Designing a nanobody against a DUF6968 domain protein

A phenylalanine on one of the target's helices marked the heart of this site, with hydrophobic neighbours, an acidic glutamate and accessible strand backbone around it. The target was a DUF6968 domain-containing protein from Gammaproteobacteria. All structures and binding outcomes here were computational estimates, and none was measured.

Target sequence: MKRAIVKARFDAISIEGEQLTVKIAIRAPEPDPKSAGGDWRCKVKLDGLGNKTFIYGVDALQALSLALKFVESELRAFTDAGWHFYLPGCPDHPVDMAACYFPQL

Starting nanobody: QVQLVESGGGLVQAGGSLRLSCAASGSLGNVLNMGWYRQAPGKQRELVATINSGGTILYADSVKGRFTISRDNAKNTVYLQMNSLKPEDTAVYYCRHQGNERFFLVDYWGQGTQVTVSS

Modelled complex:
């Protein structure tokens, strides 16, 4: 049984007031057992966003890097669709996911 | 390289319907998202609808209840059924596919198809 190296939880509220809980889990990068070329994979689980998938890279660093970019992309799709994120149980405390977690340097 | 080909755009009167389709040519790798975006003159490109690899669908608030996204994974094709069209839906509609290729998270974009809704 493998454990996540990243776990996070947020509430998401749509412009129409629909609520859901978003849980993010990222497992440590691992060798892809099906790759003849020695590729790596990083499992990403996005409960509430309805996605559980592997993100592939040529090594552990790239697989993890791309997994983080994938998480950012999924959260951005939600904000583009009118959802807003909040600290768990705190509808008065909005979180700007891009600024707080995925800032551009 | 992958090319996305949109079809189904055109001129339609308000209240009418159009169905857009977008087929990918070439290999997409690990497909993570498919979707539709639009850009009206003088405005930024905006999300219309997207469907992720887990089957979760998102719609922009402005199109909910009027537009329906669907996909055919065997054909790497995504569709947008647009009903009850309004003049404010006039835009160039772009197909997007997001894939995970070994060295990249890659967004593929079509060339766009014009949708014009007359009053």
């Amino acid at each position: 049984m493998k454990r996540a190296i990243v776990k996070a939880r947020f509430d998401a509220i749509s412009i129409e007031g629909e609520q859901l809980t978003v849980k993010i889990a990222i497992r440590a990068p691992e060798p892809d057992p099906k790759s003849a070329g020695g590729d790596w994979r990083c499992k990403v689980k996005l409960d509430g966003l309805g996605n559980k998938t592997f993100i592939y890279g040529v090594d552990a660093l790239q697989a993890l890097s791309l997994a983080l970019k994938f998480v950012e992309s999924e959260l951005r799709a939600f904000t583009d669709a009118g959802w807003h994120f909040y600290l768990p149980g705190c509808p008065d405390h909005p979180v700007d996911m891009a600024a707080c977690y995925f800032p551009q340097l | 390289q992958v090319q996305l080909v949109e079809s189904g755009g055109g001129l339609v009167q308000a209240g009418g319907s159009l169905r857009l389709s977008c087929a990918a040519s070439g290999s997409l790798g690990n497909v993570l998202n498919m979707g539709w975006y639009r850009q009206a003159p003088g405005k930024q490109r905006e999300l219309v609808a997207t469907i992720n690899s887990g089957g979760t669908i998102l719609y922009a608030d402005s199109v909910k209840g009027r537009f329906t996204i669907s996909r055919d994974n065997a054909k790497n094709t995504v569709y947008l059924q647009m009903n009850s069209l309004k003049p404010e839906d006039t835009a160039v509609y772009y197909c997007r596919h997001q894939g995970n290729e070994r060295f990249f998270l890659v967004d593929y974009w079509g060339q766009g198809t014009q949708v014009t809704v007359s009053s």

Numbering runs sequentially along each chain, not by an antibody scheme. In the starting model that phenylalanine, target Phe70, lay against the nanobody's Leu32 in CDR1 and Leu105 in CDR3. CDR2 covered the target near Leu49 and Ala77, while CDR3 reached across target Tyr56 and Val58. This design was the first lead, and every change was made on the nanobody.

1. Aspartate in place of both Asn30 and Asn52, with leucine in place of Asn33, was expected to reduce affinity sharply. Binder Asn33 and Asn52 had hydrogen-bonded to target Glu74, and Asn30 to the backbone of target Phe54. No reliable binding pose emerged. The new side chains could not donate hydrogen bonds, and Asp52 may also have repelled the glutamate.

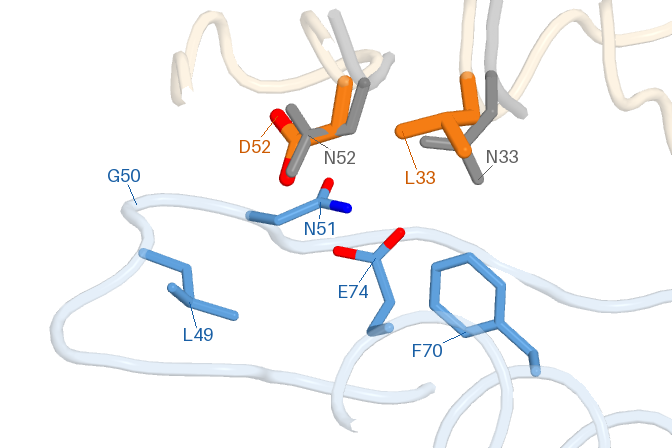
Aspartate at 52 and leucine at 33 (orange, with the old side chains gray) near target Leu49, Asn51, Phe70 and Glu74 (blue). In every panel, a dashed line is a polar contact in that particular model; the text counts only contacts that most of the models share.

2. With glutamate in place of Leu32, leucine in place of Asn33 and methionine in place of Leu58, expected affinity fell steeply. Binder Leu32 had rested on target Ile55 and Phe70, and binder Leu58 on target Ala77, Phe78 and Ala81. Burying a charge while losing the bond to target Glu74 was a plausible cause, though the complex was too uncertain to inspect.

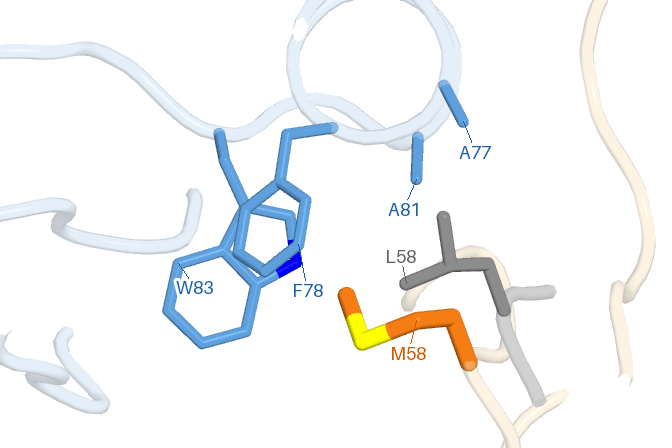
Methionine in place of Leu58, beside target Ala77, Phe78, Ala81 and Trp83.

3. Lysine in place of Asn33, isoleucine in place of Asn100 and serine in place of Phe103 were together expected to reduce affinity greatly. Binder Asn100 had hydrogen-bonded to the backbone of target Tyr56, and Phe103 had covered target Val58. The variant could not be placed convincingly. Any attraction between lysine and target Glu74 was perhaps outweighed by its length or by the CDR3 changes.

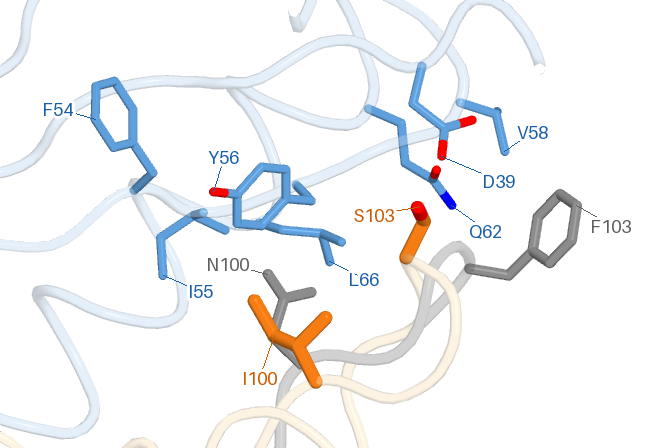
Isoleucine at 100 and serine at 103, overlaid on the earlier pose near target Ile55, Tyr56, Val58 and Gln62.

4. A large predicted loss of affinity came with isoleucine in place of both Tyr59 and Asn100, plus leucine in place of Phe104. Binder Tyr59 and Phe104 had only grazed the target, so the likeliest suspect was losing Asn100's hydrogen bond to target Tyr56. Without a dependable pose, the effects could not be separated.

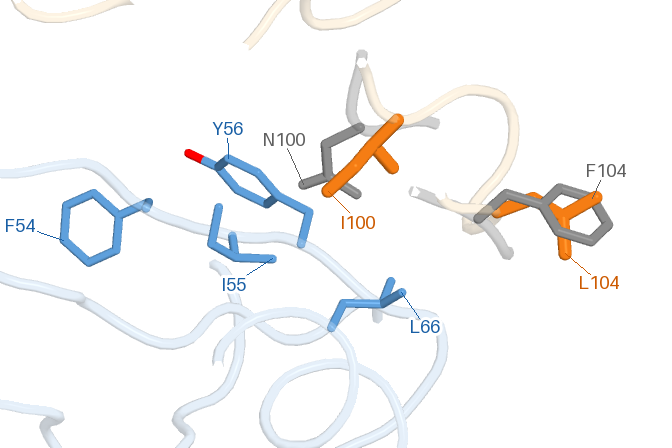
Isoleucine at 100 and leucine at 104, with target Phe54, Ile55, Tyr56 and Leu66.

5. Proline in place of Ser53, valine in place of Gly54 and isoleucine in place of Leu105 were expected to reduce affinity. In CDR2, position 53 lost its hydrogen bond to target Asn51, binder Asn52 lost its bond to the target's Leu49 backbone, and Val54 merely brushed the surface. Ile105 kept target Leu66 and Phe70 but let go of Lys69. New packing between binder Asn30 and target Tyr56 apparently did not compensate.

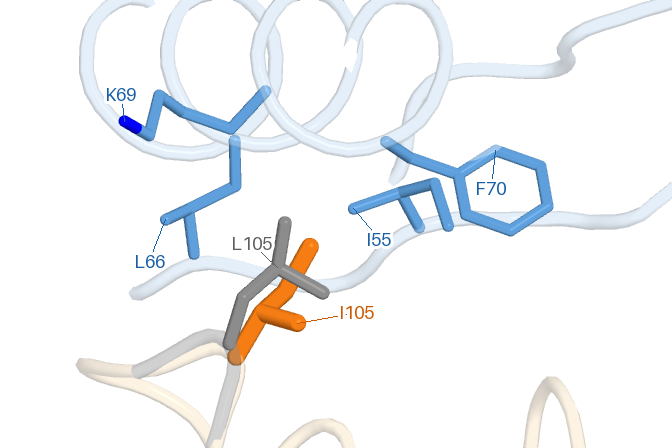
Isoleucine in place of Leu105, among target Ile55, Leu66, Lys69 and Phe70.

6. Arginine in place of Gln98 was expected to leave affinity about unchanged. Either side chain at this CDR3 position hydrogen-bonded to target Ser73, and the added charge brought no evident benefit. The starting design remained the current lead.

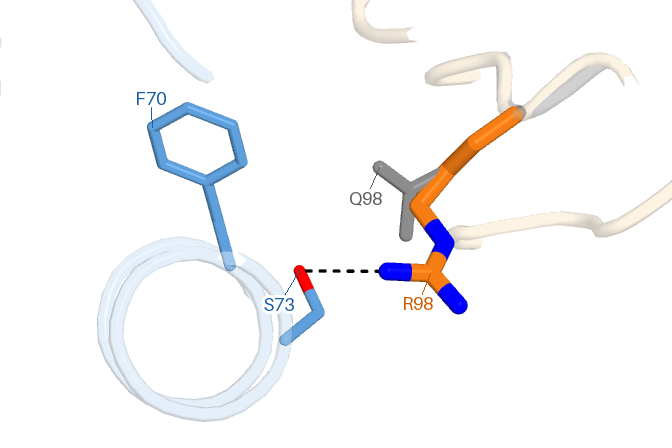
Arginine in place of Gln98, beside target Phe70 and Ser73.

7. The next variant had valine in place of Leu32, isoleucine in place of Asn33 and asparagine in place of Gln98, and its expected affinity dropped heavily. No trustworthy pose was found. Isoleucine could not replace the hydrogen bond to target Glu74, while the shorter side chains at 32 and 98 may have fallen short of target Phe70 and Ser73, respectively.

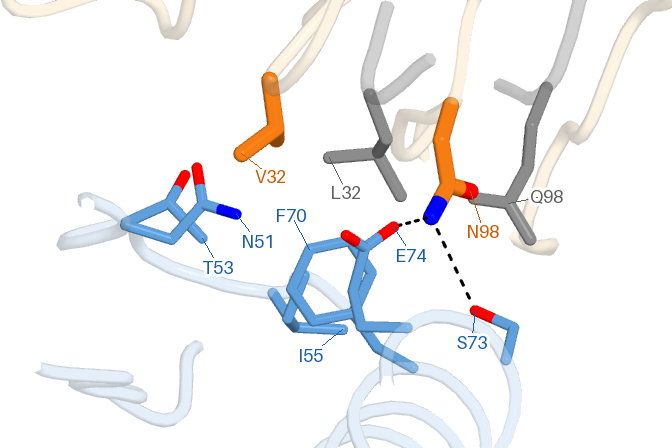
Valine at 32 and asparagine at 98, with target Ile55, Phe70, Ser73 and Glu74.

8. Combining threonine in place of both Asn52 and Phe103 with methionine in place of Asn100 was expected to reduce affinity severely. The complex became uncertain. The old amides had bonded to target Glu74 and the Leu49 and Tyr56 backbone, and the ring had packed against target Val58. Threonine probably lacked their reach, and methionine offered no side-chain donor.

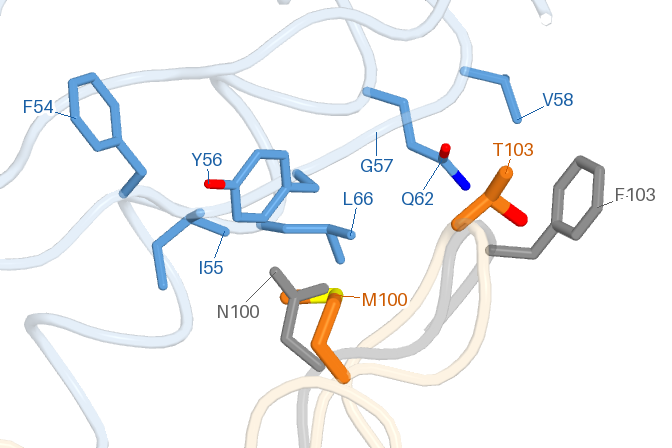
Threonine at 103 and methionine at 100, superimposed on the earlier pose near target Tyr56, Val58 and Gln62.

9. Arginine in place of both Asn30 and Gln98, with asparagine in place of Gly54, was expected to enhance affinity, and all three changes entered the current lead. Arg30 traded a bond to the target's Phe54 backbone for packing on Tyr56, Asn54 bonded to the target's Lys52 backbone, and Arg98 still held target Ser73. Binder Asn52 moved its backbone partner from target Leu49 to Gly50, where binder Thr56 now packed, and binder Asp61 gained a main-chain bond with target Ala81. Contacts from binder Leu47 to target Asp80 and binder Ser53 to target Asn51 disappeared. Since Arg98 alone had been neutral, the gain probably involved position 30, position 54 or both.

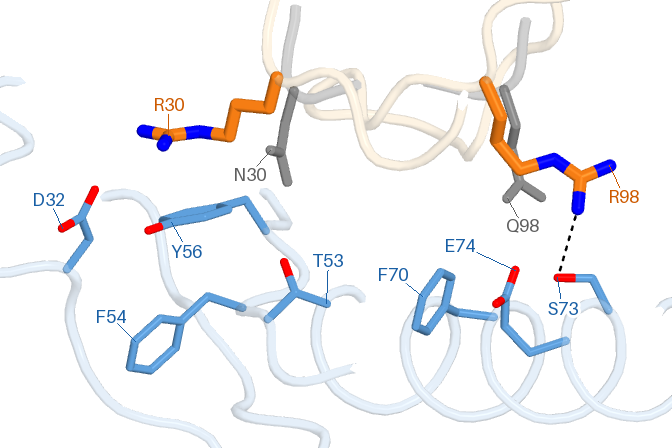
Arginines at 30 and 98, with target Phe54, Tyr56, Phe70, Ser73 and Glu74.

10. Proline in place of Asn54 made little difference to expected affinity and was not kept. The hydrogen bond to the target's Lys52 backbone gave way to packing against target Asn51, suggesting that this bond was replaceable.

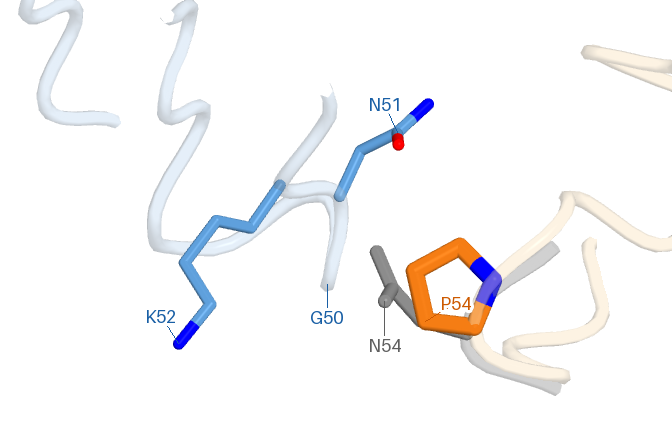
Proline in place of Asn54, near target Gly50, Asn51 and Lys52.

11. Isoleucine in place of Leu58, histidine in place of Arg102 and methionine in place of Phe103 were expected to reduce affinity drastically. Binder Arg102 had formed a salt bridge with target Asp39 and, like Phe103, had lain against target Val58. Reshaping that packing along with the contact near target Phe78 may have been too much, but no credible pose showed what gave way.

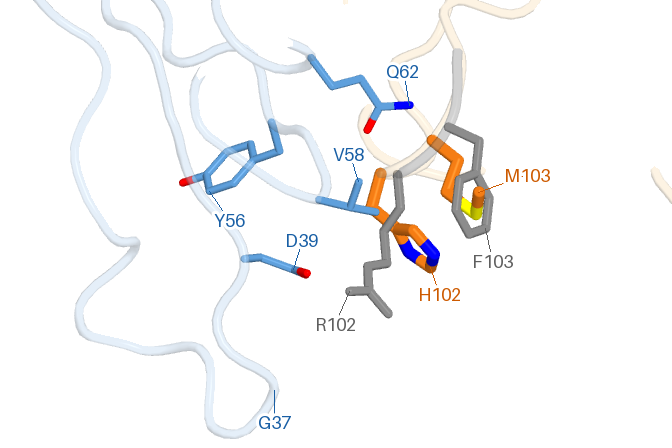
Histidine at 102 and methionine at 103, with target Asp39, Tyr56, Val58 and Gln62.

12. With aspartate in place of Asn54, asparagine in place of Arg102 and glycine in place of Leu105, predicted affinity was far lower. The binding geometry was unresolved. Glycine removed the side chain that had covered target Leu66, Lys69 and Phe70, likely leaving a gap. The other changes removed the donor to target Lys52 and the charge paired with target Asp39.

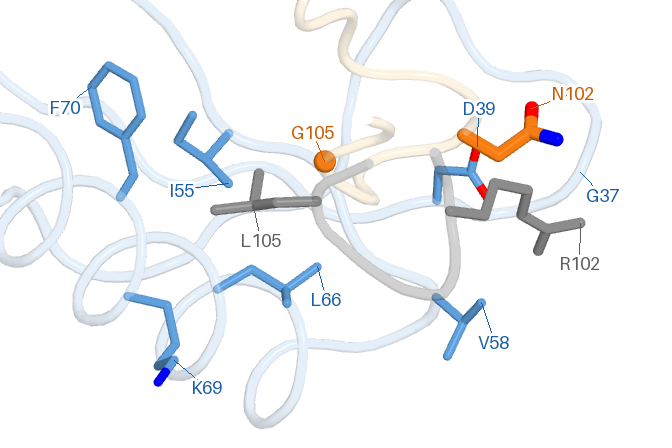
Asparagine at 102 and glycine at 105, laid onto the earlier pose near target Asp39, Leu66, Lys69 and Phe70.

13. Alanine in place of Thr56, tyrosine in place of Phe104 and isoleucine in place of Val106 were expected to enhance affinity, and this variant became the current lead. The contacts did not explain why. Ala56 still sat against target Gly50 but lost threonine's hydrogen bond there, Tyr104 only skimmed target Leu66, and position 106 made no consistent contact before or after.

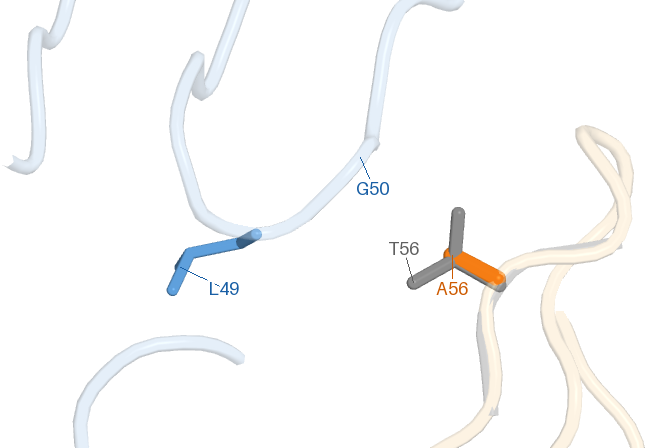
Alanine in place of Thr56, beside target Leu49 and Gly50.

14. Leucine in place of Phe103 was expected to preserve affinity, and the current lead kept phenylalanine. Both residues packed against target Val58 and bonded to target Gln62 through their main chain, so an aromatic ring seemed unnecessary.

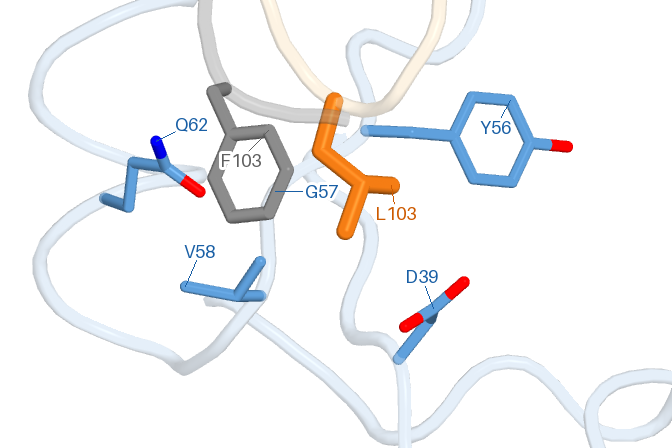
Leucine in place of Phe103, with target Tyr56, Gly57, Val58 and Gln62.

15. A variant carrying leucine in place of Arg30, aspartate in place of Asn52 and methionine in place of Phe103 was expected to bind far more weakly. It settled into no clear pose. Binder Asn52 had bonded to the target's Gly50 backbone, probably as a donor, a role aspartate could not fill. Altered packing on target Tyr56 and Val58 may also have contributed.

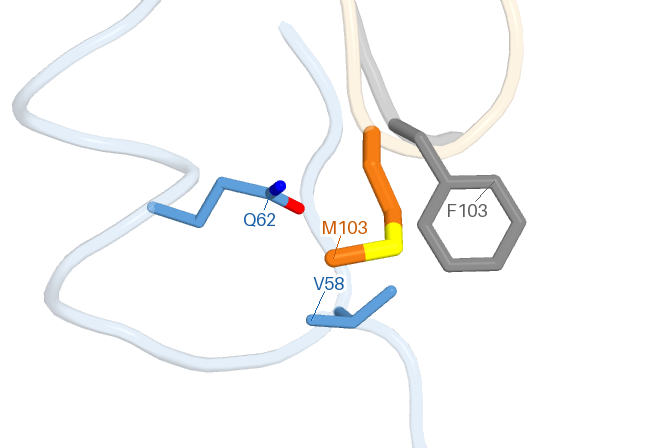
Methionine in place of Phe103, near target Val58 and Gln62.

16. Isoleucine in place of Leu58, serine in place of Tyr59 and histidine in place of Asn100 were expected to reduce affinity sharply. Binder Tyr59 had scarcely met target Ala81. More plausibly, branched isoleucine fitted poorly around target Phe78, or histidine missed the amide's bond to target Tyr56, though the model was too doubtful to confirm either.

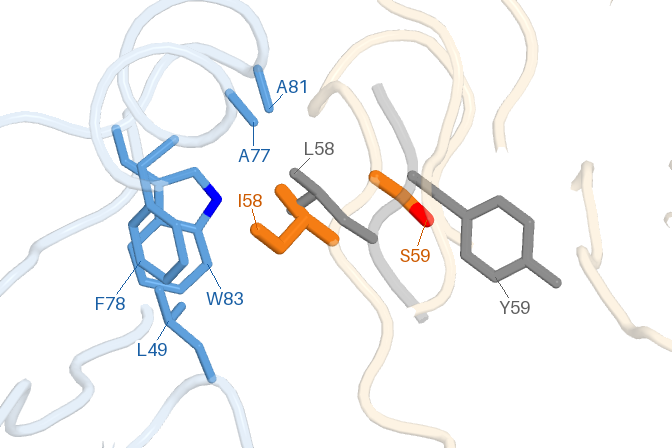
Isoleucine at 58 and serine at 59, with target Ala77, Phe78, Ala81 and Trp83.

17. Proline in place of Arg102 was expected to enhance affinity and was carried forward. The salt bridge to target Asp39 vanished, but proline kept the packing on target Asp39 and Val58 and extended it to Tyr56 and Gly57. A compact ring apparently suited this surface better than a flexible charged chain, and it may also have stiffened CDR3.

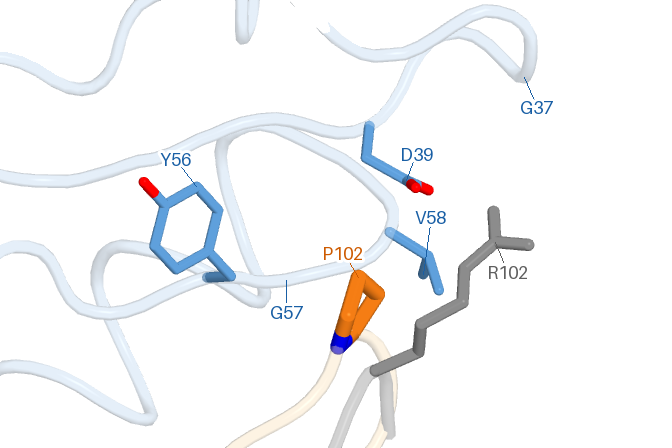
Proline in place of Arg102, among target Asp39, Tyr56, Gly57 and Val58.

Variant 17 was the best overall, with a confidently modelled interface and much higher expected affinity than the start. It carried Arg30, Asn54, Ala56, Arg98, Pro102, Tyr104 and Ile106.

Final nanobody: QVQLVESGGGLVQAGGSLRLSCAASGSLGRVLNMGWYRQAPGKQRELVATINSNGAILYADSVKGRFTISRDNAKNTVYLQMNSLKPEDTAVYYCRHRGNEPFYLIDYWGQGTQVTVSS

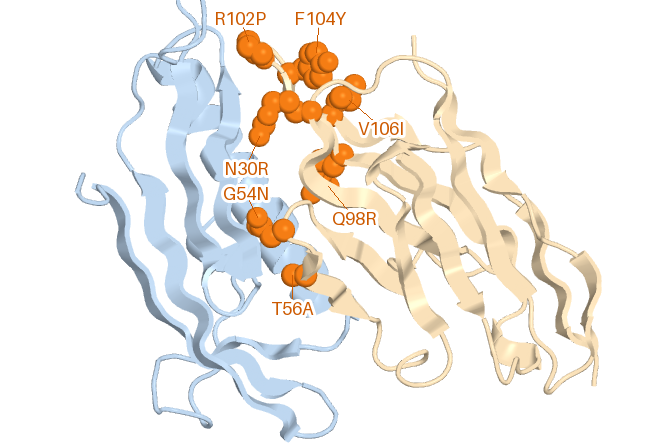
The final complex, with the target pale blue, the nanobody pale orange and the changed side chains as orange spheres.

For this target, the predictions favored hydrophobic cover over the helical surface, with binder Leu32 and Leu105 around target Phe70 and binder Leu58 against target Phe78. Over target Tyr56 to Val58, they favored proline at binder position 102, followed by phenylalanine or leucine.

They also favored hydrogen-bond donors facing the target's backbone and its acidic helix. In the final model, binder Arg30, Asn52, Asn54 and Asn100 bonded to the main chain of target Phe54, Gly50, Lys52 and Tyr56, respectively, although position 54 also accepted proline. Binder Asn33 hydrogen-bonded to target Glu74, while Arg98 formed a salt bridge with it and held target Ser73.

The changes to avoid were replacing the binder's asparagines at 33, 52 and 100 or its leucines at 32, 58 and 105, even with close relatives. Every variant that did so had lower predicted affinity, but each carried other changes too, so none of those residues was shown to be individually essential.